The target is a HIT domain-containing protein from Pseudomonadota: MASINGFNLHERLAADTLSLGRSRLCELRLMNDSTWPWVILVPMRAGIGEIYQLDEADQQRLLWESSELSRGMMVLFAGDKMNVAALGNMVPQLHLHHIVRFEGDPAWPAPVWGKQAPVAYDDAGLARVREQLAPVVAKLQS

The starting binder is a nanobody, numbered sequentially along its chain: QVQLVETGGGLVQPGGSLRLSCTASGFIFSEKHMTWYRQAPGKQRELVAVIDDDGDYTNYTDSVRGRFTISRDNTKNMVYLQMNSLKPEDTAVYYCNVKGGTSWGQGTQVTVSS

A model of the two together, with the target as the first chain:
Amino acid sequence: MASINGFNLHERLAADTLSLGRSRLCELRLMNDSTWPWVILVPMRAGIGEIYQLDEADQQRLLWESSELSRGMMVLFAGDKMNVAALGNMVPQLHLHHIVRFEGDPAWPAPVWGKQAPVAYDDAGLARVREQLAPVVAKLQS
Amino acid sequence: QVQLVETGGGLVQPGGSLRLSCTASGFIFSEKHMTWYRQAPGKQRELVAVIDDDGDYTNYTDSVRGRFTISRDNTKNMVYLQMNSLKPEDTAVYYCNVKGGTSWGQGTQVTVSS
């Protein structure tokens, strides 16, 4: 995909995730770890590493997209809690994680990082999770 | 003073259909996720279906997925459950509620029997 206004997805994000398409503001990425429903919003703005570097309209849009994604994922995956984080020490490009948590999941109650090796989606699992996410992905286009 | 009134239950043959309705008051309906539960005699109440506040997202317990459809009308403060391809194991009293709600209506009896 050609860049949009000089935006290019960071190579580490591209390597670790699968595309779910785009919203009005963000590249939507599925983390390739089937242990948790895990979607990352990456604002399609060049040179942005922190939320405060987005202009006010983009900050408001990002919050709406993050909130709507969270609302949809909690219902669609019957989650117990949503974890939302921007952790930029390794990948400085701004990316906002959204992870559905379940009581008793392999990392509960800790954050998911550092608990186990990722369990990649197989083809059937990927098809299913894409279908489950479709209603919220469509809503984010509006 | 939450009030939940379930209607639409009845006796139906296997393979039949019923549409349940729930009228809700005493809270801001359009801001709440709504859930249908059911309880068979001697069993614990189980979740059947959930719908978010806007009606954009739904989920179902596996035993009813593809057969039941939850919907809502925020202008009338109503939630519905369309039940198709009914089976004897669907026999139960059906209740609506907000997620996490502690006030219950009387429910509506659904009996699937030949």

All structures and outcomes here are computed predictions, not measurements.

The first variant puts asparagine in place of Tyr57 and isoleucine in place of Asn59, both in the binder's CDR2; predicted affinity falls far below that of the start, which remains the running best. Tyr57 hydrogen-bonds to target Glu68 and lies across a helical patch formed by Arg71, Gly72, Val75, Leu76, Pro135 and Val136, while binder Asn59 bonds to the backbone of target Val75. The variant cannot be placed reliably, and neither edit can be blamed alone.

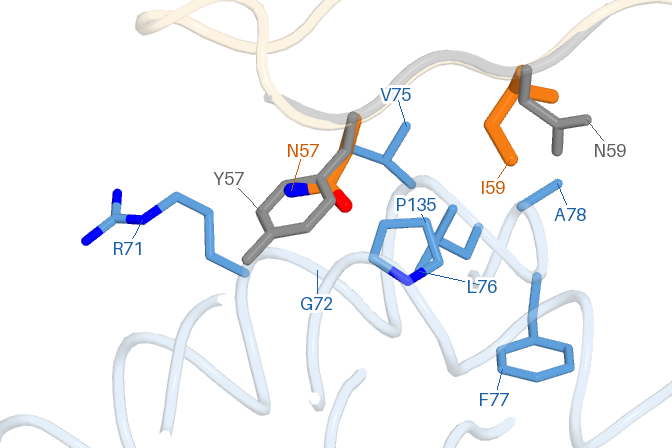
Asn57 and Ile59 overlaid on the earlier complex near target Arg71, Val75 and Leu76, with old side chains gray, new ones orange and target residues blue. In every panel, a dashed line is a polar contact in that particular model; a bond that most other predictions lack is treated as absent in the text.

With glutamine in place of Asp54 in CDR2, predicted binding improves, and the edit is kept. Neither side chain holds a steady contact with the target, so contacts do not explain the gain.

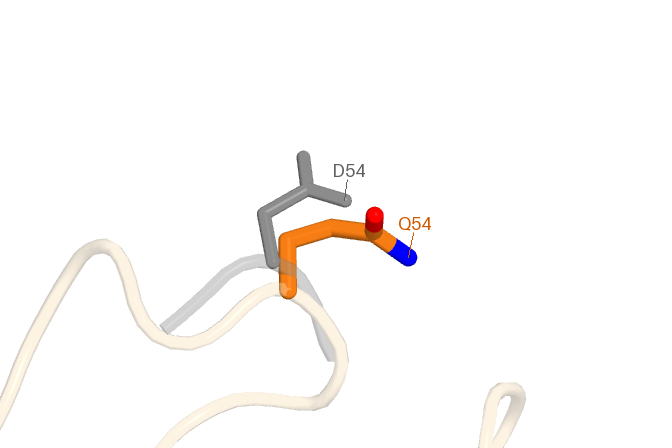
Glutamine in place of Asp54, with no target residue close enough to draw.

With arginine introduced in place of Gly100 in CDR3, computed affinity holds roughly steady. Glycine makes no lasting contact, whereas arginine forms salt bridges with target Asp80 and Glu103, and binder Lys99 gains one with Asp80. The cost of desolvating these charges may offset their attraction. The edit is set aside.

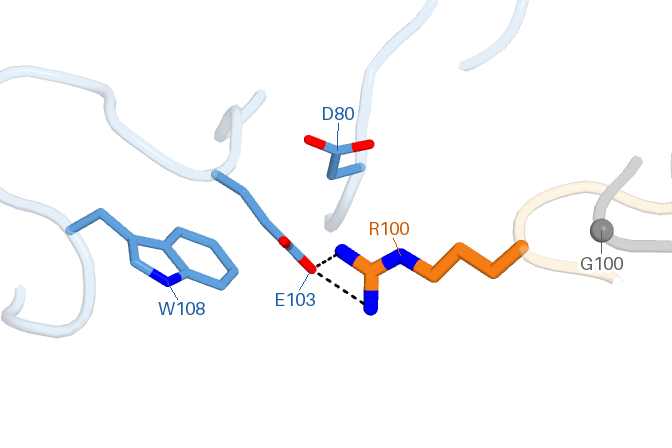
Arginine in place of Gly100, beside target Asp80, Glu103 and Trp108.

If the binder takes glutamate in place of Asp52 in CDR2, it is expected to bind less strongly. Aspartate only grazes target Arg71 and Val75, and the variant has no dependable binding geometry. Since the charge is unchanged, the extra length is the likely problem. Asp52 stays.

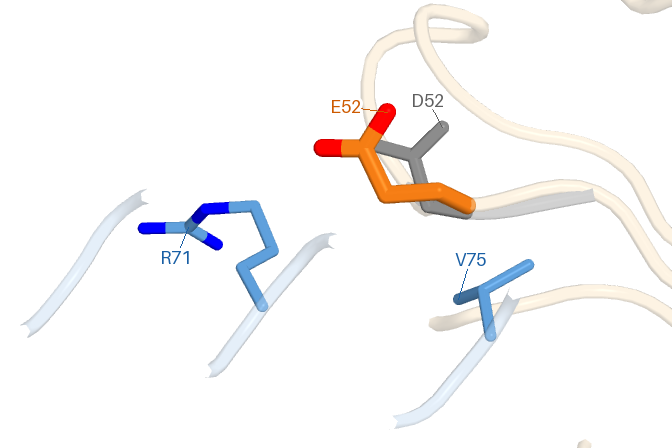
Glutamate in place of Asp52, near target Arg71 and Val75.

With methionine in place of His33 in CDR1 and arginine in place of Gly100, the modelled binder appears to bind more tightly, and both edits are carried forward. Histidine touches target Val75; the flexible, nonpolar methionine reaches Met74 as well. Arg100 rests against target Asp80 and pairs with Glu103. Binder Val50 and Asp52 also settle onto target Val75, and binder Lys99 bonds to the backbone of target Ala78. Because arginine alone made little difference, methionine probably drives the gain, by itself or with arginine's help.

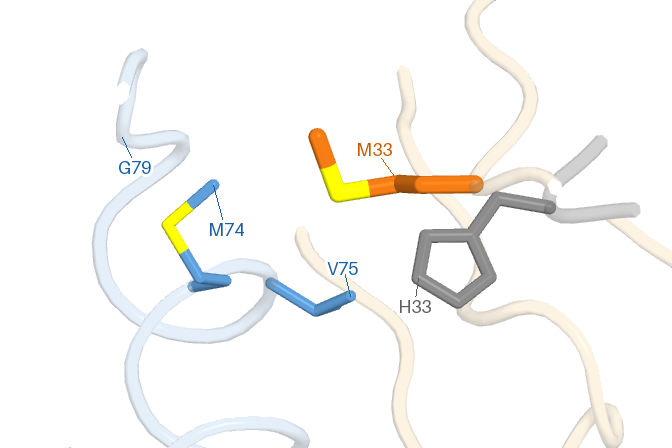
Methionine in place of His33, with target Met74, Val75 and Gly79.

The next variant has arginine in place of Tyr57 and glycine in place of Arg100; predicted affinity drops far below the running best, which stands. The edits remove both the ring on the target's helical patch and the salt bridge to its Glu103. No trustworthy complex emerges, and the two losses cannot be weighed separately.

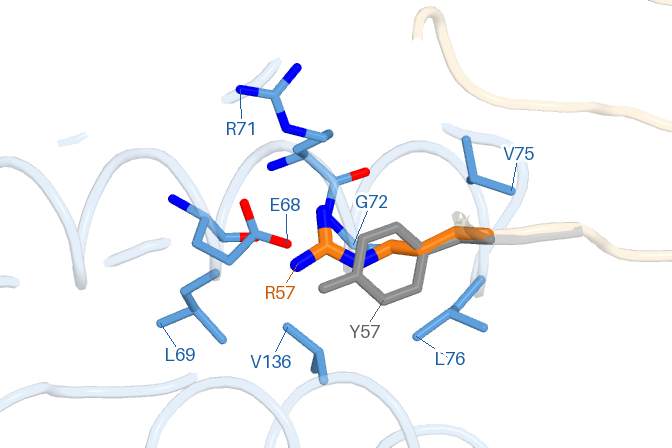
Arginine in place of Tyr57, overlaid on the earlier complex near target Glu68, Arg71 and Val75.

If serine were put in place of Gln54, modelled binding would be compromised, so glutamine stays. Both residues merely brush target Arg71, leaving the difference unexplained.

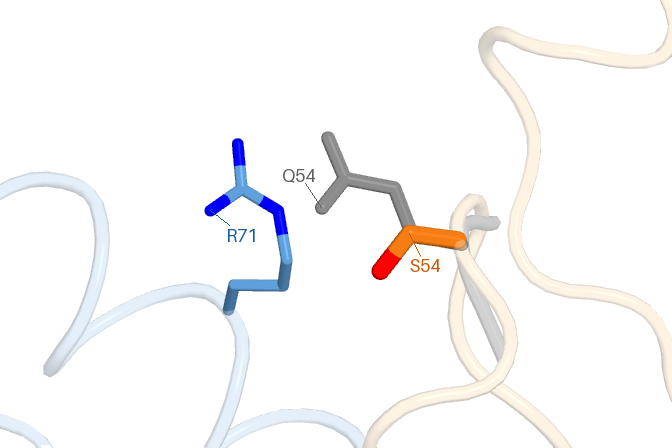
Serine in place of Gln54, near target Arg71.

With leucine in place of Ile51 and glutamate in place of Asp52 introduced into CDR2, computed affinity falls sharply, and both are discarded. Ile51 hardly meets target Val75, while Asp52 now sits against both that residue and target Arg71. The variant's placement is uncertain. The loss agrees with the earlier glutamate result, though leucine may add to it.

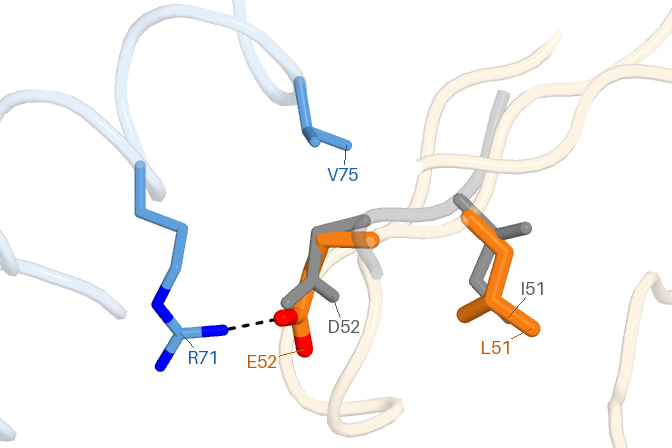
The edits to Leu51 and Glu52, near target Arg71 and Val75.

If the binder takes leucine in place of both Ile51 and CDR3's Lys99, it is predicted to bind much less strongly. Position 51 still only skims target Val75. Leu99 touches target Ala78 but cannot reproduce lysine's hydrogen bond to that backbone or its salt bridge with Asp80. Binder Arg100 gains a bridge to Asp80 but loses its packing against target Glu103, and binder Asn59 slips off target Val75. Losing lysine's polar contacts is a plausible cause, though not isolated. Neither edit is kept.

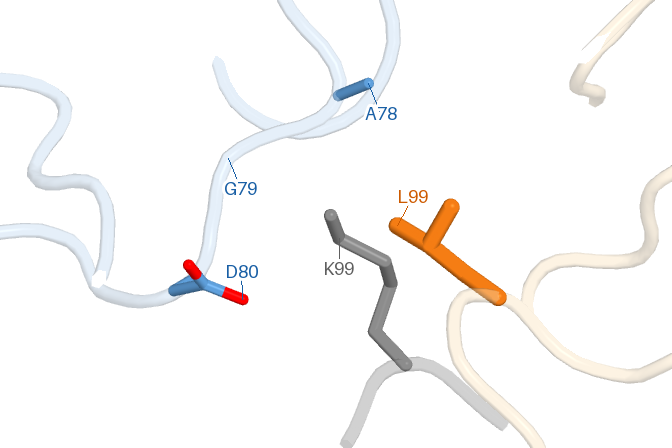
Leucine in place of Lys99, beside target Ala78, Gly79 and Asp80.

With leucine in place of Glu31 in CDR1 and serine in place of Asn59, the binder appears in prediction to hold more tightly, and this becomes the running best. Position 31 has no stable target contact before or after. Ser59 still lies against target Val75 and Leu76, but the backbone hydrogen bond moves from Leu76 to Val75. The shorter side chain may fit better, although either edit could be responsible.

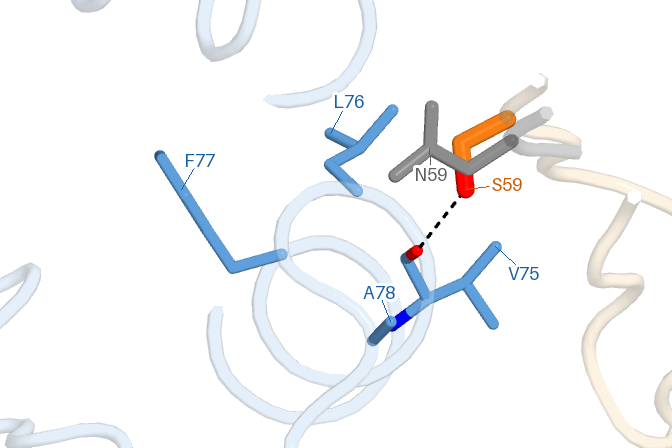
Serine in place of Asn59, beside target Val75, Leu76, Phe77 and Ala78.

Another variant carries valine in place of Asp52 and isoleucine in place of Ser59; predicted affinity decreases greatly, and the running best is unchanged. Both original residues touch target Val75, and serine bonds to its backbone. Branched, nonpolar replacements cannot make that side-chain bond and may crowd the site, but there is no reliable structure to confirm this.

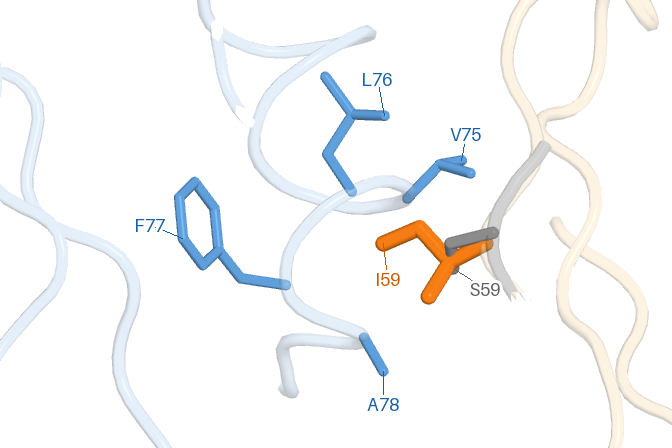
Isoleucine in place of Ser59, overlaid on the earlier complex near target Val75 and Leu76.

If leucine were put in place of Tyr57, computed binding would be severely compromised. Leucine reaches only target Val75, giving up the hydrogen bond to Glu68 and the contacts with Arg71, Gly72, Pro135 and Val136. Hydrophobicity alone seems insufficient without tyrosine's broad ring and hydroxyl, so tyrosine stays.

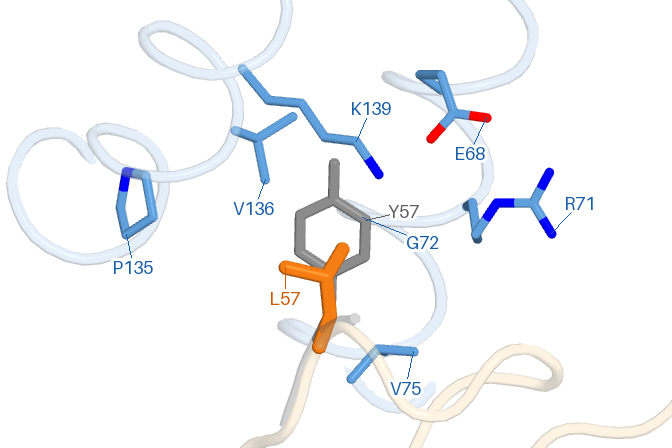
Leucine in place of Tyr57, among target Glu68, Arg71, Val75, Pro135 and Val136.

With proline in place of Met33 and leucine in place of Tyr57, predicted affinity falls steeply, and neither edit is adopted. No convincing arrangement is found on the target. Leucine is damaging by itself, so any further cost of removing methionine from target Met74 and Val75 is unknown.

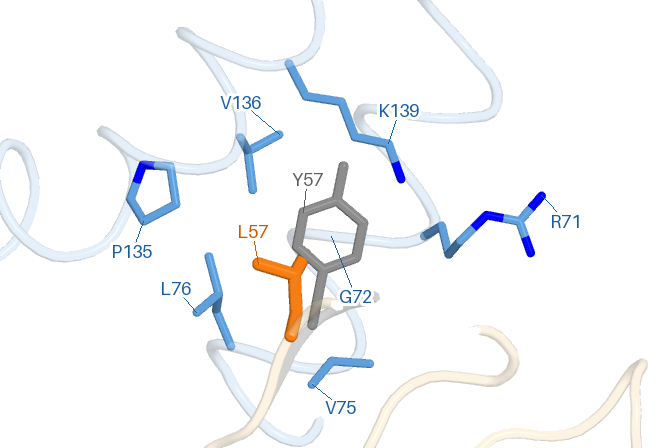
Leucine in place of Tyr57, near target Arg71, Val75, Leu76 and Pro135.

If the binder is edited to have serine in place of Asp52, it is expected to bind more strongly, and the edit is kept. Serine retains the contact with target Val75 but leaves Arg71, which gains a salt bridge with binder Asp56. The smaller side chain may give that arginine room to find a better partner.

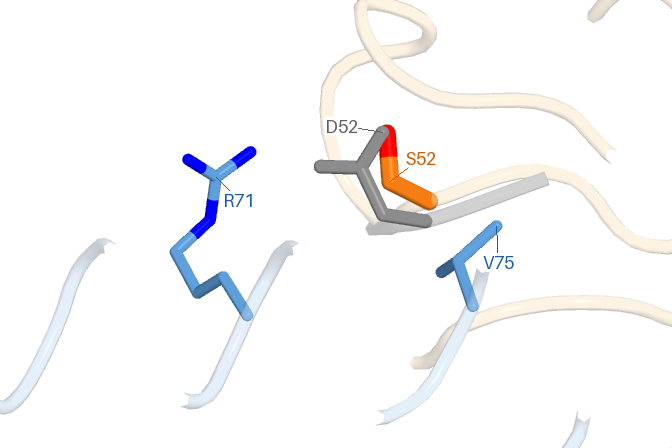
Serine in place of Asp52, near target Arg71 and Val75.

With leucine in place of Tyr57 on this new running best, the modelled binder appears to bind far less tightly. Tyrosine's broad footprint again shrinks to target Val75 alone. Binder Ser59 gains packing against that valine while Ser52 loses it, and the edit is rejected.

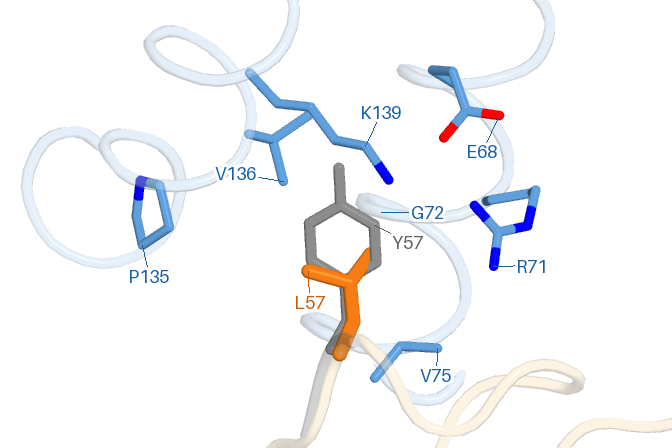
Leucine in place of Tyr57, with target Glu68, Gly72, Val75 and Val136.

A variant with alanine in place of Asp56 in CDR2 has lower predicted affinity than the running best and is dropped. Aspartate bridges to target Arg71 and Lys139, whereas alanine makes no persistent contact. Those attractions apparently outweigh any repulsion from the target's nearby Glu68.

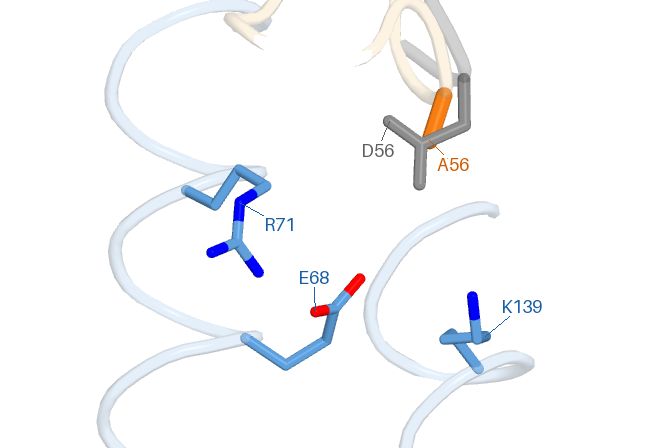
Alanine in place of Asp56, near target Glu68, Arg71 and Lys139.

If glutamate were put in place of Asp56, predicted binding would suffer. The bridge to target Arg71 survives, but the one to Lys139 is lost. Binder Ser52 shifts from target Val75 to Arg71, and binder Ser59 closes onto Val75. Aspartate, which stays, seems to have the length needed to engage both positive charges.

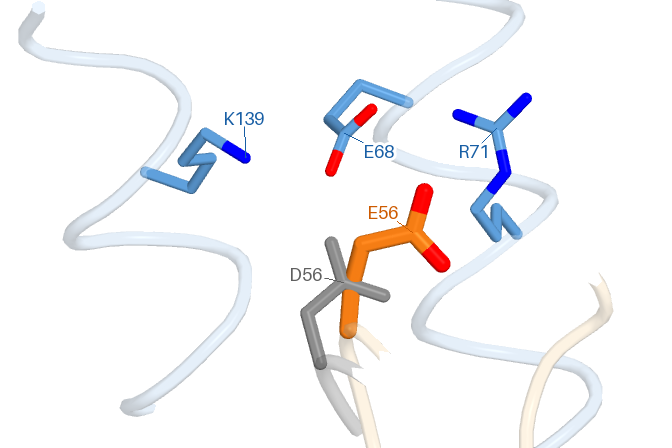
Glutamate in place of Asp56, near target Glu68, Arg71 and Lys139.

With asparagine introduced in place of Ser52, computed affinity falls a long way, and serine is retained. Both residues touch target Val75, so the contacts offer no explanation. Asparagine may fare badly because it restores aspartate's bulk without a charge to complement target Arg71.

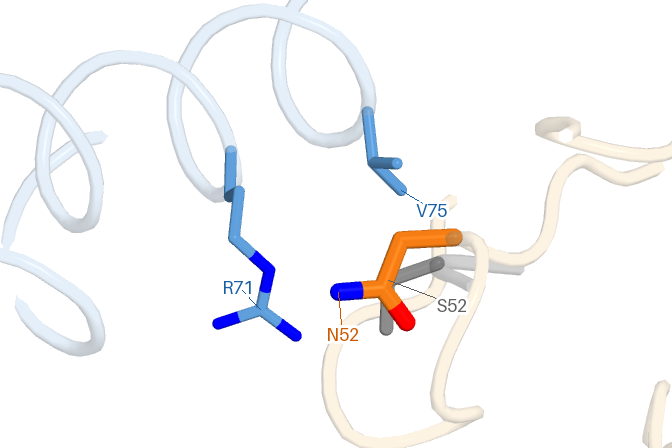
Asparagine in place of Ser52, near target Arg71 and Val75.

The best design overall carries Leu31, Met33, Ser52, Gln54, Ser59 and Arg100. Its interface is confidently modelled, and it is predicted to bind far better than the start: QVQLVETGGGLVQPGGSLRLSCTASGFIFSLKMMTWYRQAPGKQRELVAVISDQGDYTSYTDSVRGRFTISRDNTKNMVYLQMNSLKPEDTAVYYCNVKRGTSWGQGTQVTVSS

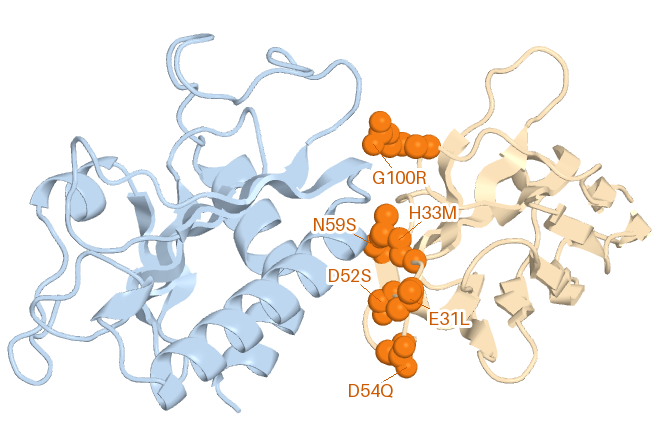
The final complex, with the target pale blue, the binder pale orange and side chains that differ from the start as orange spheres.

The predictions favor a binder that surrounds target Val75 and pairs with the charges on either side. On the binder, Tyr57 is central, with a ring that covers the helical patch and a hydrogen bond to target Glu68. Binder Met33 and Val50 add nonpolar contacts around Val75, while small polar side chains suit positions 52 and 59, with firmer evidence at 52.

On one flank, binder Asp53 and Asp56 meet target Arg71, and Asp56 also reaches target Lys139. On the other, the binder's long, basic Lys99 and Arg100 pair with target Asp80 and Glu103, with the arginine also lying against target Trp108. Glutamine is favored at binder position 54 for reasons the contacts do not reveal.

The predictions argue against leucine at 57, glutamate or asparagine at 52, serine at 54, and lengthening or removing the acid at 56. Isoleucine at 59 and leucine at 51 or 99 are also suspect, though each appears only alongside another edit.